Recognition of a loop and strand surface on TonB by a small helical protein

A surface that mixes nonpolar side chains with charged ones poses a double problem: a partner must cover the former without stranding the latter away from water. The site considered here, on the energy transducer TonB from Rugamonas, set a loop rich in proline, leucine and methionine beside strands and several arginines.

The target sequence was: MSLLAGLLTSCYRQPTVLPPPPVTRAPAPAPTPAPGTRQAANLDDYKIQVARHIVAANPKQIFYGTLPPMLPAIVVLDFTIDSNGNIGNLRVHRSRDEDASSIAMNAVRQAEPLPRPGALLRGRHLAVTETFLFNRDYQFQLRTLAGPQ

The starting design, a minibinder of 64 residues, was: QRPRISEAVVERYIDSFDPDELRYSFSGAVGGSDDLEALKRWIRENANSNDELYDLIIRDAAAA

Structure prediction before any mutation:
Amino acid sequence: MSLLAGLLTSCYRQPTVLPPPPVTRAPAPAPTPAPGTRQAANLDDYKIQVARHIVAANPKQIFYGTLPPMLPAIVVLDFTIDSNGNIGNLRVHRSRDEDASSIAMNAVRQAEPLPRPGALLRGRHLAVTETFLFNRDYQFQLRTLAGPQ
Amino acid sequence: QRPRISEAVVERYIDSFDPDELRYSFSGAVGGSDDLEALKRWIRENANSNDELYDLIIRDAAAA
């Protein structure tokens, strides 16, 4: 009976499936995009973003390299950041050098607006503390970006 | 000869720091030690003999 021969020819019928989806070998997306293309994933990364933004806004006030053996001044600032990156409640939390304090406060103001906190914002404001590490020439590094010493 | 800094002034200077400030300010002077008591001891022992430290203490006392 030749019915099987006809069926065998039918068995070679084209797949009814359209072209297979171009499954690109699992384009499993990276867990998160690189910083700078999206909001920071956590508070530590966000503080780094903020610190880098302050540095970028104040290039002449930055020193590079290792910290000096003795730091003549340290300034601790407290401030808040709103959903638009605007700074509020900027205050000196701790300092013993008023000239360094003025420089640190101006540096934060020069960086406004800061990167938006995005989903890290739990209320109207995100509270941030940053520490300015001054050399003898009143240039600074930020603690957030300073390596282990 | 410059005036000596009294022990009381040195202790007030040391006590005005929180621990992180003290570590950032002085750990380089003691070879990178994070031992807070070693940092305080170094300040006491060098306040009148290290010119840079002397100037920092005098400046802090004048601002107080």
């Amino acid at each position: 009976m030749s019915l099987l021969a006809g069926l065998l020819t039918s068995c070679y019928r084209q797949p009814t499936v359209l072209p297979p989806p171009p499954v690109t070998r699992a384009p499993a997306p990276a867990p998160t995009p690189a910083p700078g293309t999206r909001q920071a994933a956590n508070l530590d990364d966000y503080k780094i973003q903020v610190a880098r933004h302050i540095v970028a806004a104040n290039p002449k006030q930055i020193f590079y390299g290792t910290l000096p053996p003795m730091l003549p001044a340290i300034v601790v600032l407290d401030f808040t950041i709103d959903s638009n990156g605007n700074i509020g409640n900027l205050r000196v939390h701790r300092s013993r050098d008023e000239d360094a304090s003025s420089i640190a406060m101006n540096a934060v103001r020069q960086a406004e607006p800061l990167p938006r906190p995005g989903a890290l914002l739990r209320g109207r404001h995100l509270a941030v503390t940053e520490t300015f590490l001054f050399n003898r020439d009143y240039q600074f590094q930020l603690r957030t970006l300073a390596g282990p010493q | 000869q410059r005036p000596r800094i009294s022990e009381a002034v040195v202790e007030r200077y040391i006590d005005s720091f929180d621990p992180d400030e003290l570590r950032y300010s002085f750990s380089g002077a003691v070879g990178g030690s994070d031992d807070l008591e070693a940092l305080k001891r170094w300040i006491r022992e060098n306040a009148n003999s290290n010119d840079e430290l002397y100037d920092l203490i005098i400046r802090d006392a004048a601002a107080a």

All structures and effects on binding were obtained by computer modelling, and none was measured. Each variant was made from the running best and compared with it. Below, residues numbered up to 64 belong to the binder, and those with higher numbers to the target.

In the starting model, the binder's second helix formed backbone hydrogen bonds with target Pro69 and Leu71, while Phe26, Trp42 and Glu52 gathered around target Met70. Salt bridges joined Asp18 and Glu21 to Arg94, Asp20 to Arg143, Asp60 to Arg96, and Arg59 to Asp97.

For this binder, F26H together with D60F was predicted to hinder binding. Phe26, in the second helix, had rested against target Met70, and Asp60, in the fourth, had paired with Arg96. Histidine is a more polar neighbor for methionine, and phenylalanine cannot form a salt bridge. Either change could have been responsible, but the variant could not be placed reliably on the target.

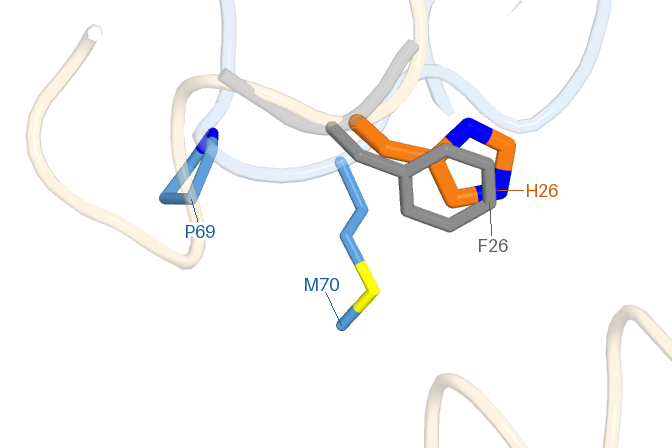
F26H is shown near target Pro69 and Met70, with the variant laid onto the earlier pose, the old side chain gray, the new one orange and target residues blue. Dashes in these pictures mark polar contacts in a single prediction; some don't hold up in repeat predictions, and the text doesn't count them.

Computed against the running best, R59E was negative for binding. From the fourth helix, Arg59 had formed a salt bridge with target Asp97 and a hydrogen bond with Tyr138. No dependable structure emerged, but a glutamate here would presumably have faced the like charge of Asp97.

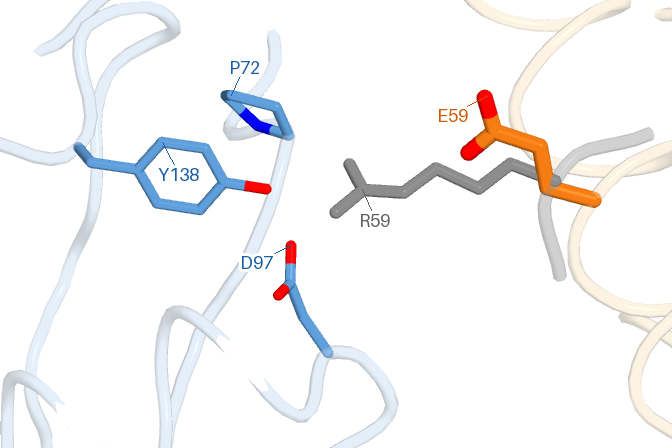
R59E is shown with target Pro72, Asp97 and Tyr138.

With G28S and N50Q, predicted binding came out weaker than for the running best. Gly28, in the second helix, had only grazed target Pro69, and the loop residue Asn50 had scarcely reached Met70. These marginal contacts did not explain the loss, and the variant's position on the target was uncertain.

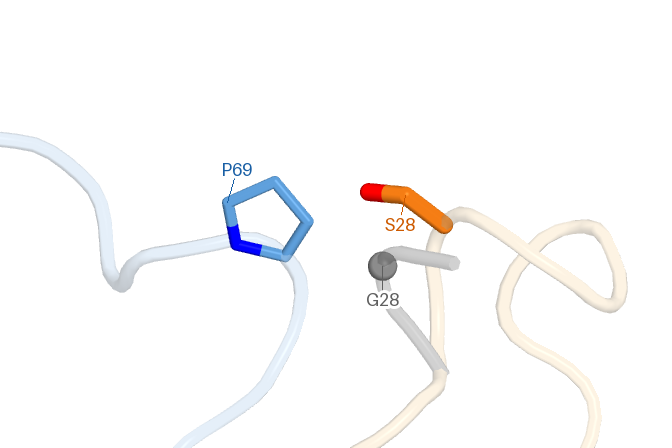
G28S is shown beside target Pro69, with the variant laid onto the earlier pose.

With E21K, E52A and D60N, the binder ranked far below the running best in predicted binding. Glu21, in the second helix, had lain against target Ile74 and paired with Arg94, while in the fourth helix Glu52 had touched Met70 and Asp60 had paired with Arg96. The model settled on no clear arrangement. Removing acids and adding a lysine near the target's arginines plausibly spoiled the charge match, although the share of each replacement was unknown.

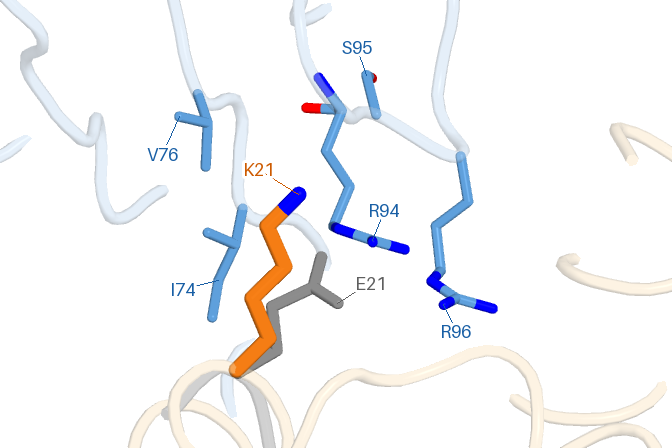
E21K is shown on the earlier pose, near target Ile74, Val76, Arg94 and Arg96.

When L56M was applied, modelled binding stayed about flat. Leu56, in the fourth helix, had packed against target Pro72, and the longer methionine reached Met70 as well. Elsewhere, a backbone hydrogen bond from Ser16 to Arg96 disappeared, perhaps offsetting the added contact. The starting design remained the running best.

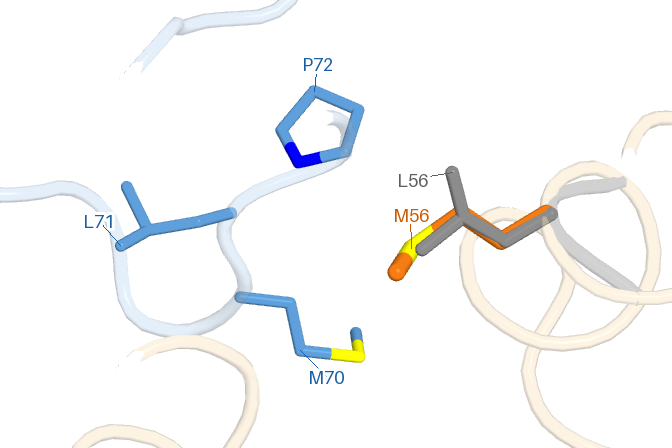
L56M is shown with target Met70, Leu71 and Pro72, with the old binder laid onto the new pose.

The pair S16G and G28N was predicted to help binding. In the first helix, Gly16 gave up the serine's side-chain hydrogen bond to target Arg96 but kept the backbone bonds to Arg94 and Arg96, and nearby Tyr13 gained packing and a backbone hydrogen bond with Arg96. Where Gly28 had merely brushed Pro69, Asn28 lay against it and hydrogen-bonded to the backbone of Leu67. Its amide may have reached a partner too distant for the serine tried earlier, though neither replacement was tested alone. Both were carried forward.

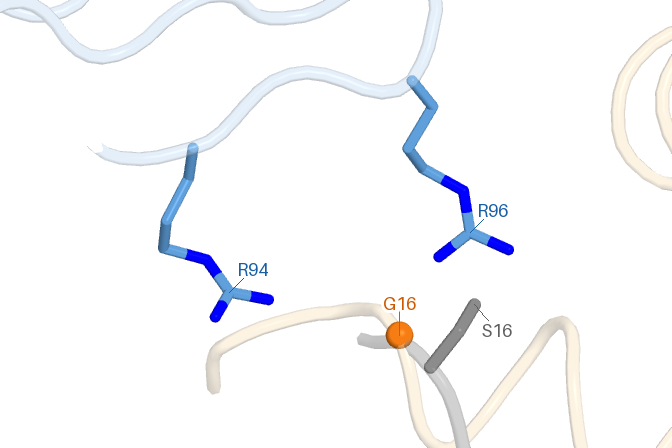
S16G is shown with target Arg94 and Arg96.

Set against this new running best, E52F was computed to be positive for binding. Glu52 had touched target Met70 and, in this design, formed a salt bridge with Arg136. Phe52 packed against Met70, Pro72 and Arg136. An aromatic ring can cover methionine, proline and the flat face of arginine alike, and that coverage apparently outweighed the lost ion pair. Although Asp20 lost some packing with Arg143, the replacement was kept.

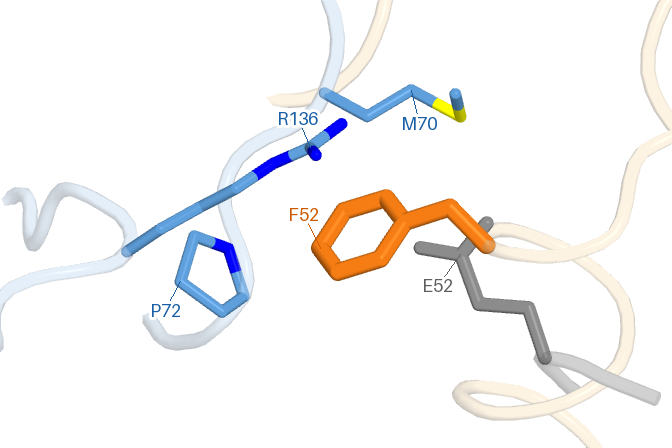
E52F is shown with target Met70, Pro72 and Arg136.

With R59K and A64Q, modelled binding came out stronger than for the running best. Arg59 had by now been hydrogen-bonded to the backbone of target Pro72 while pairing with Asp97. Lys59 preserved the salt bridge and bonded to Tyr138 instead. Position 64, at the binder's end, made no lasting contact before or after, so the lysine was the likelier cause, though an unproven one. Both replacements entered the running best.

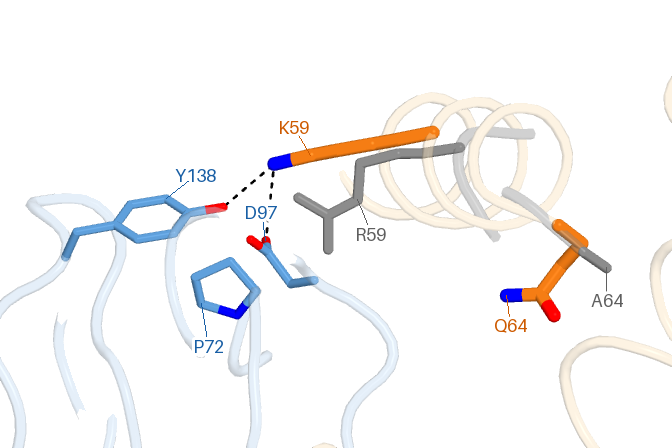
The R59K and A64Q variant is shown with target Pro72, Asp97 and Tyr138.

With Y24A, W42F and F52E, the design was predicted to rank far below the running best. From the second helix, Tyr24 had spanned target Leu67, Leu133, Arg143 and Gln149 and hydrogen-bonded to Arg143, whereas alanine only skimmed Leu71 and Ile74. Phe42, in the third helix, still met Met70, as did Glu52, which no longer packed against Arg136. The binder shifted, and the salt bridge from Asp20 to Arg143 was lost. Removing the tyrosine probably mattered greatly, but the variant also undid the favorable replacement at position 52.

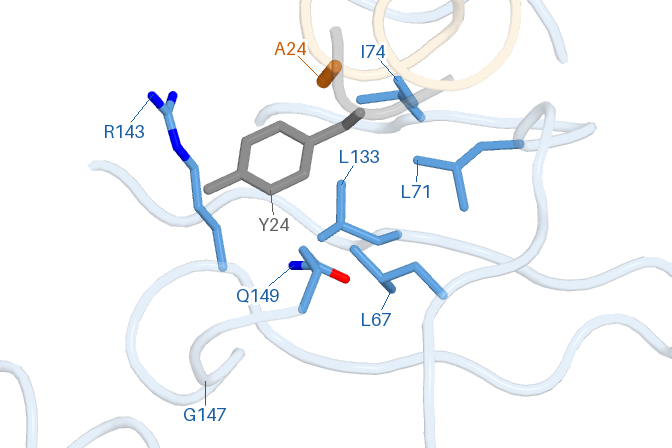
Y24A is shown among target Leu67, Leu71, Ile74, Leu133, Arg143 and Gln149.

When F17L and S25M were applied, predicted binding went down sharply. The loop residue Leu17 still touched target Arg96, as Phe17 had, and Met25, in the second helix, kept the backbone hydrogen bond with Leu71 while adding side-chain contact there. The binder moved, gaining contacts that included a salt bridge from Glu21 to Arg96, but losing the packing of Tyr24 against Gln149 and of Ala29 against Pro69. The contacts gave no clear cause, although leucine may have been a poor substitute for an aromatic face beside arginine.

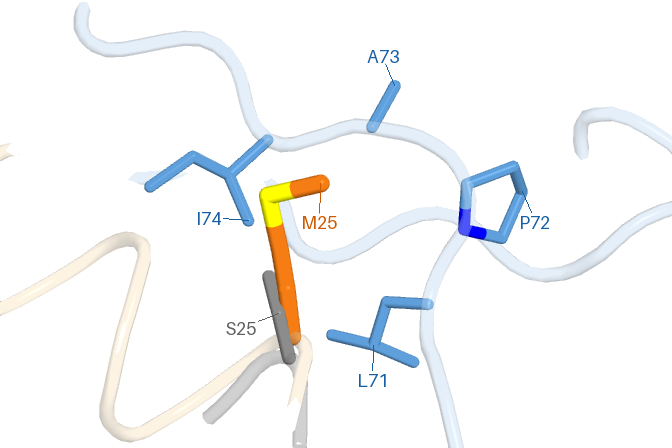
S25M is shown with target Leu71, Pro72, Ala73 and Ile74.

For this binder, E21T with D34Y was predicted to hinder binding severely. Glu21 had packed against target Ile74 and Arg94 and formed a salt bridge with the latter, while the loop residue Asp34 had hardly touched Gln149. The new contacts could not be established. Threonine lacks both the reach and the charge of glutamate, which made position 21 the more plausible source of the loss.

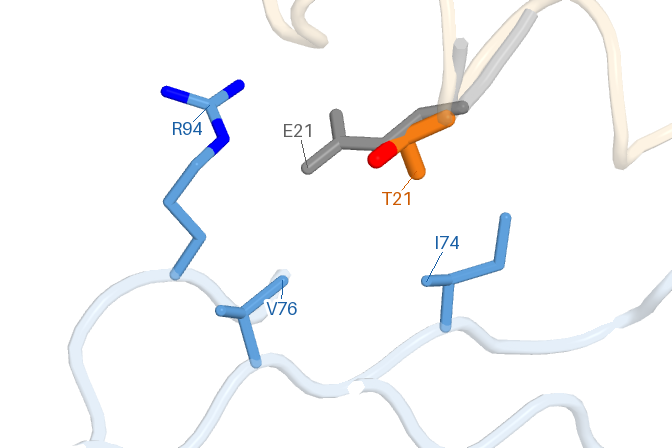
E21T is shown on the earlier pose, with target Ile74, Val76 and Arg94.

Computed against the running best, G16N with F17Q was strongly negative for binding. Gly16 had made a backbone hydrogen bond to target Arg94, and Phe17 had leaned on Arg96. No trustworthy pose was found. A large loss had again accompanied removal of the ring at position 17, though replacing glycine could also have strained the backbone at the end of the first helix.

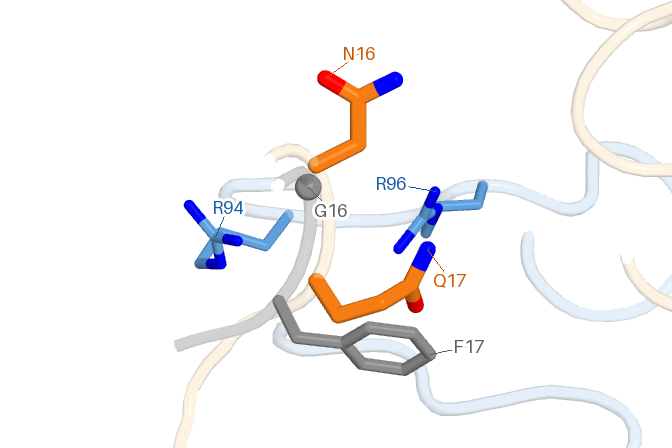
G16N and F17Q are shown on the earlier pose, with target Arg94 and Arg96.

With D18E, A29V and L53V, modelled binding came out far weaker than for the running best. The loop residue Glu18 retained the packing and salt bridge with target Arg94. In the second helix, Val29 touched Met70 but lost the alanine's packing and backbone hydrogen bond with Pro69, and in the fourth, Val53 barely reached Met70, which leucine had contacted. The binder slid so that Ser27 and Asn28 bonded to the Pro69 backbone, while Asn28 released Leu67 and Glu21 left Ile74. Branched valine may have fitted poorly where the backbones approached closely.

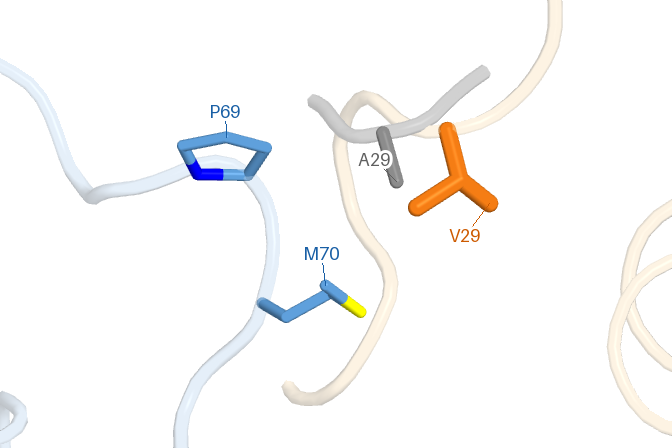
A29V is shown with target Pro69 and Met70.

With L53F, the binder ranked below the running best in predicted binding. Phenylalanine packed against target Met70 just as leucine had, so the contacts did not account for the difference. The larger, stiffer ring may simply have been harder to accommodate.

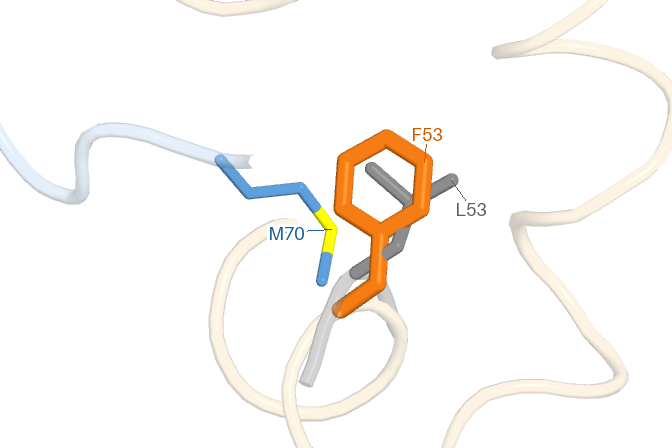
L53F is shown beside target Met70, with the old binder laid onto the new pose.

When D18L, S25M and S27G were applied, computed binding went up. Leu18 gave up the salt bridge but stayed against target Arg94, which still paired with Glu21. Met25 kept the backbone bond with Leu71 and laid its side chain across Leu71 and Ile74, a good nonpolar match. Position 27, in the second helix, had no persistent contact in either form. As the pose shifted, Phe52 gained contact with Pro72 and Gln64 with Arg96, while Tyr13 lost its backbone bond to Arg96. S25M had also appeared in a much poorer variant, so the gain could be assigned only to the combination, which became the running best.

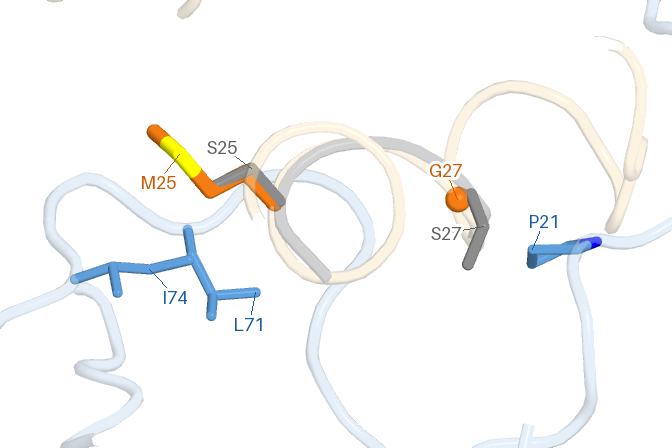
S25M and S27G are shown with target Leu71 and Ile74, with the old binder laid onto the new pose.

For this binder, L18Q with F52E was predicted to hinder binding greatly. Gln18 remained against target Arg94, as leucine had, but Glu52 touched only Met70, where the ring had also covered Pro72 and Arg136. The earlier gain from E52F alone pointed to the loss of that ring, although glutamine may have contributed.

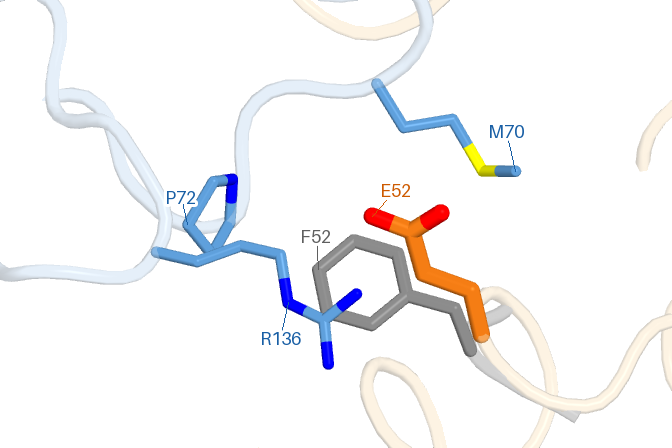
F52E is shown with target Met70, Pro72 and Arg136.

The best design overall carried S16G, D18L, S25M, S27G, G28N, E52F, R59K and A64Q. Its interface was modelled with confidence, and its predicted binding was far better than that of the start.

Its sequence was: QRPRISEAVVERYIDGFLPDELRYMFGNAVGGSDDLEALKRWIRENANSNDFLYDLIIKDAAAQ

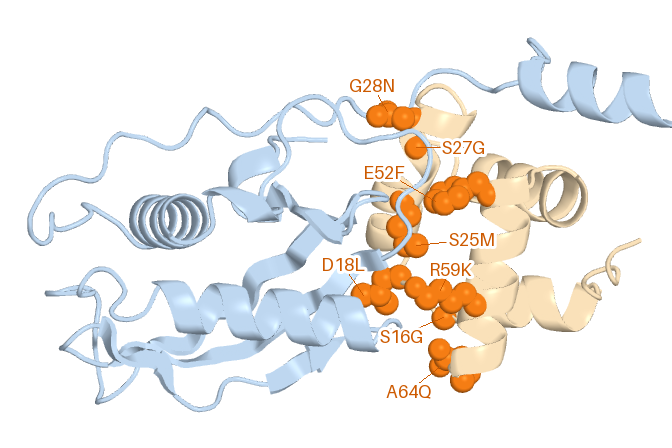
The whole final complex is shown with the target pale blue, the binder pale orange and the side chains that differ from the start as orange spheres.

Taken together, the predictions favored a binder that held the target loop from Leu67 to Pro72 through hydrogen bonds to its backbone and covered it with nonpolar side chains. Met25, Asn28 and a small Ala29 supplied the bonds, while Phe26, Trp42, Phe52 and Leu56 surrounded Met70 and Pro72. The clearest preferences, each isolated by a single replacement, were for an aromatic ring over an acid at 52, a positive charge over a negative one at 59, opposite Asp97, and leucine over phenylalanine at 53. Methionine served about as well as leucine at 56.

Less directly, the predictions favored aromatic residues at 17 and 24, against Arg96 and Arg143, and acids at 21 and 60, against Arg94 and Arg96, whereas the acid at 18 was dispensable. They argued against removing those rings, neutralizing or reversing the charges at 21 and 60, placing an acid opposite Asp97, and adding bulk at 29, where the binder's backbone met the target's.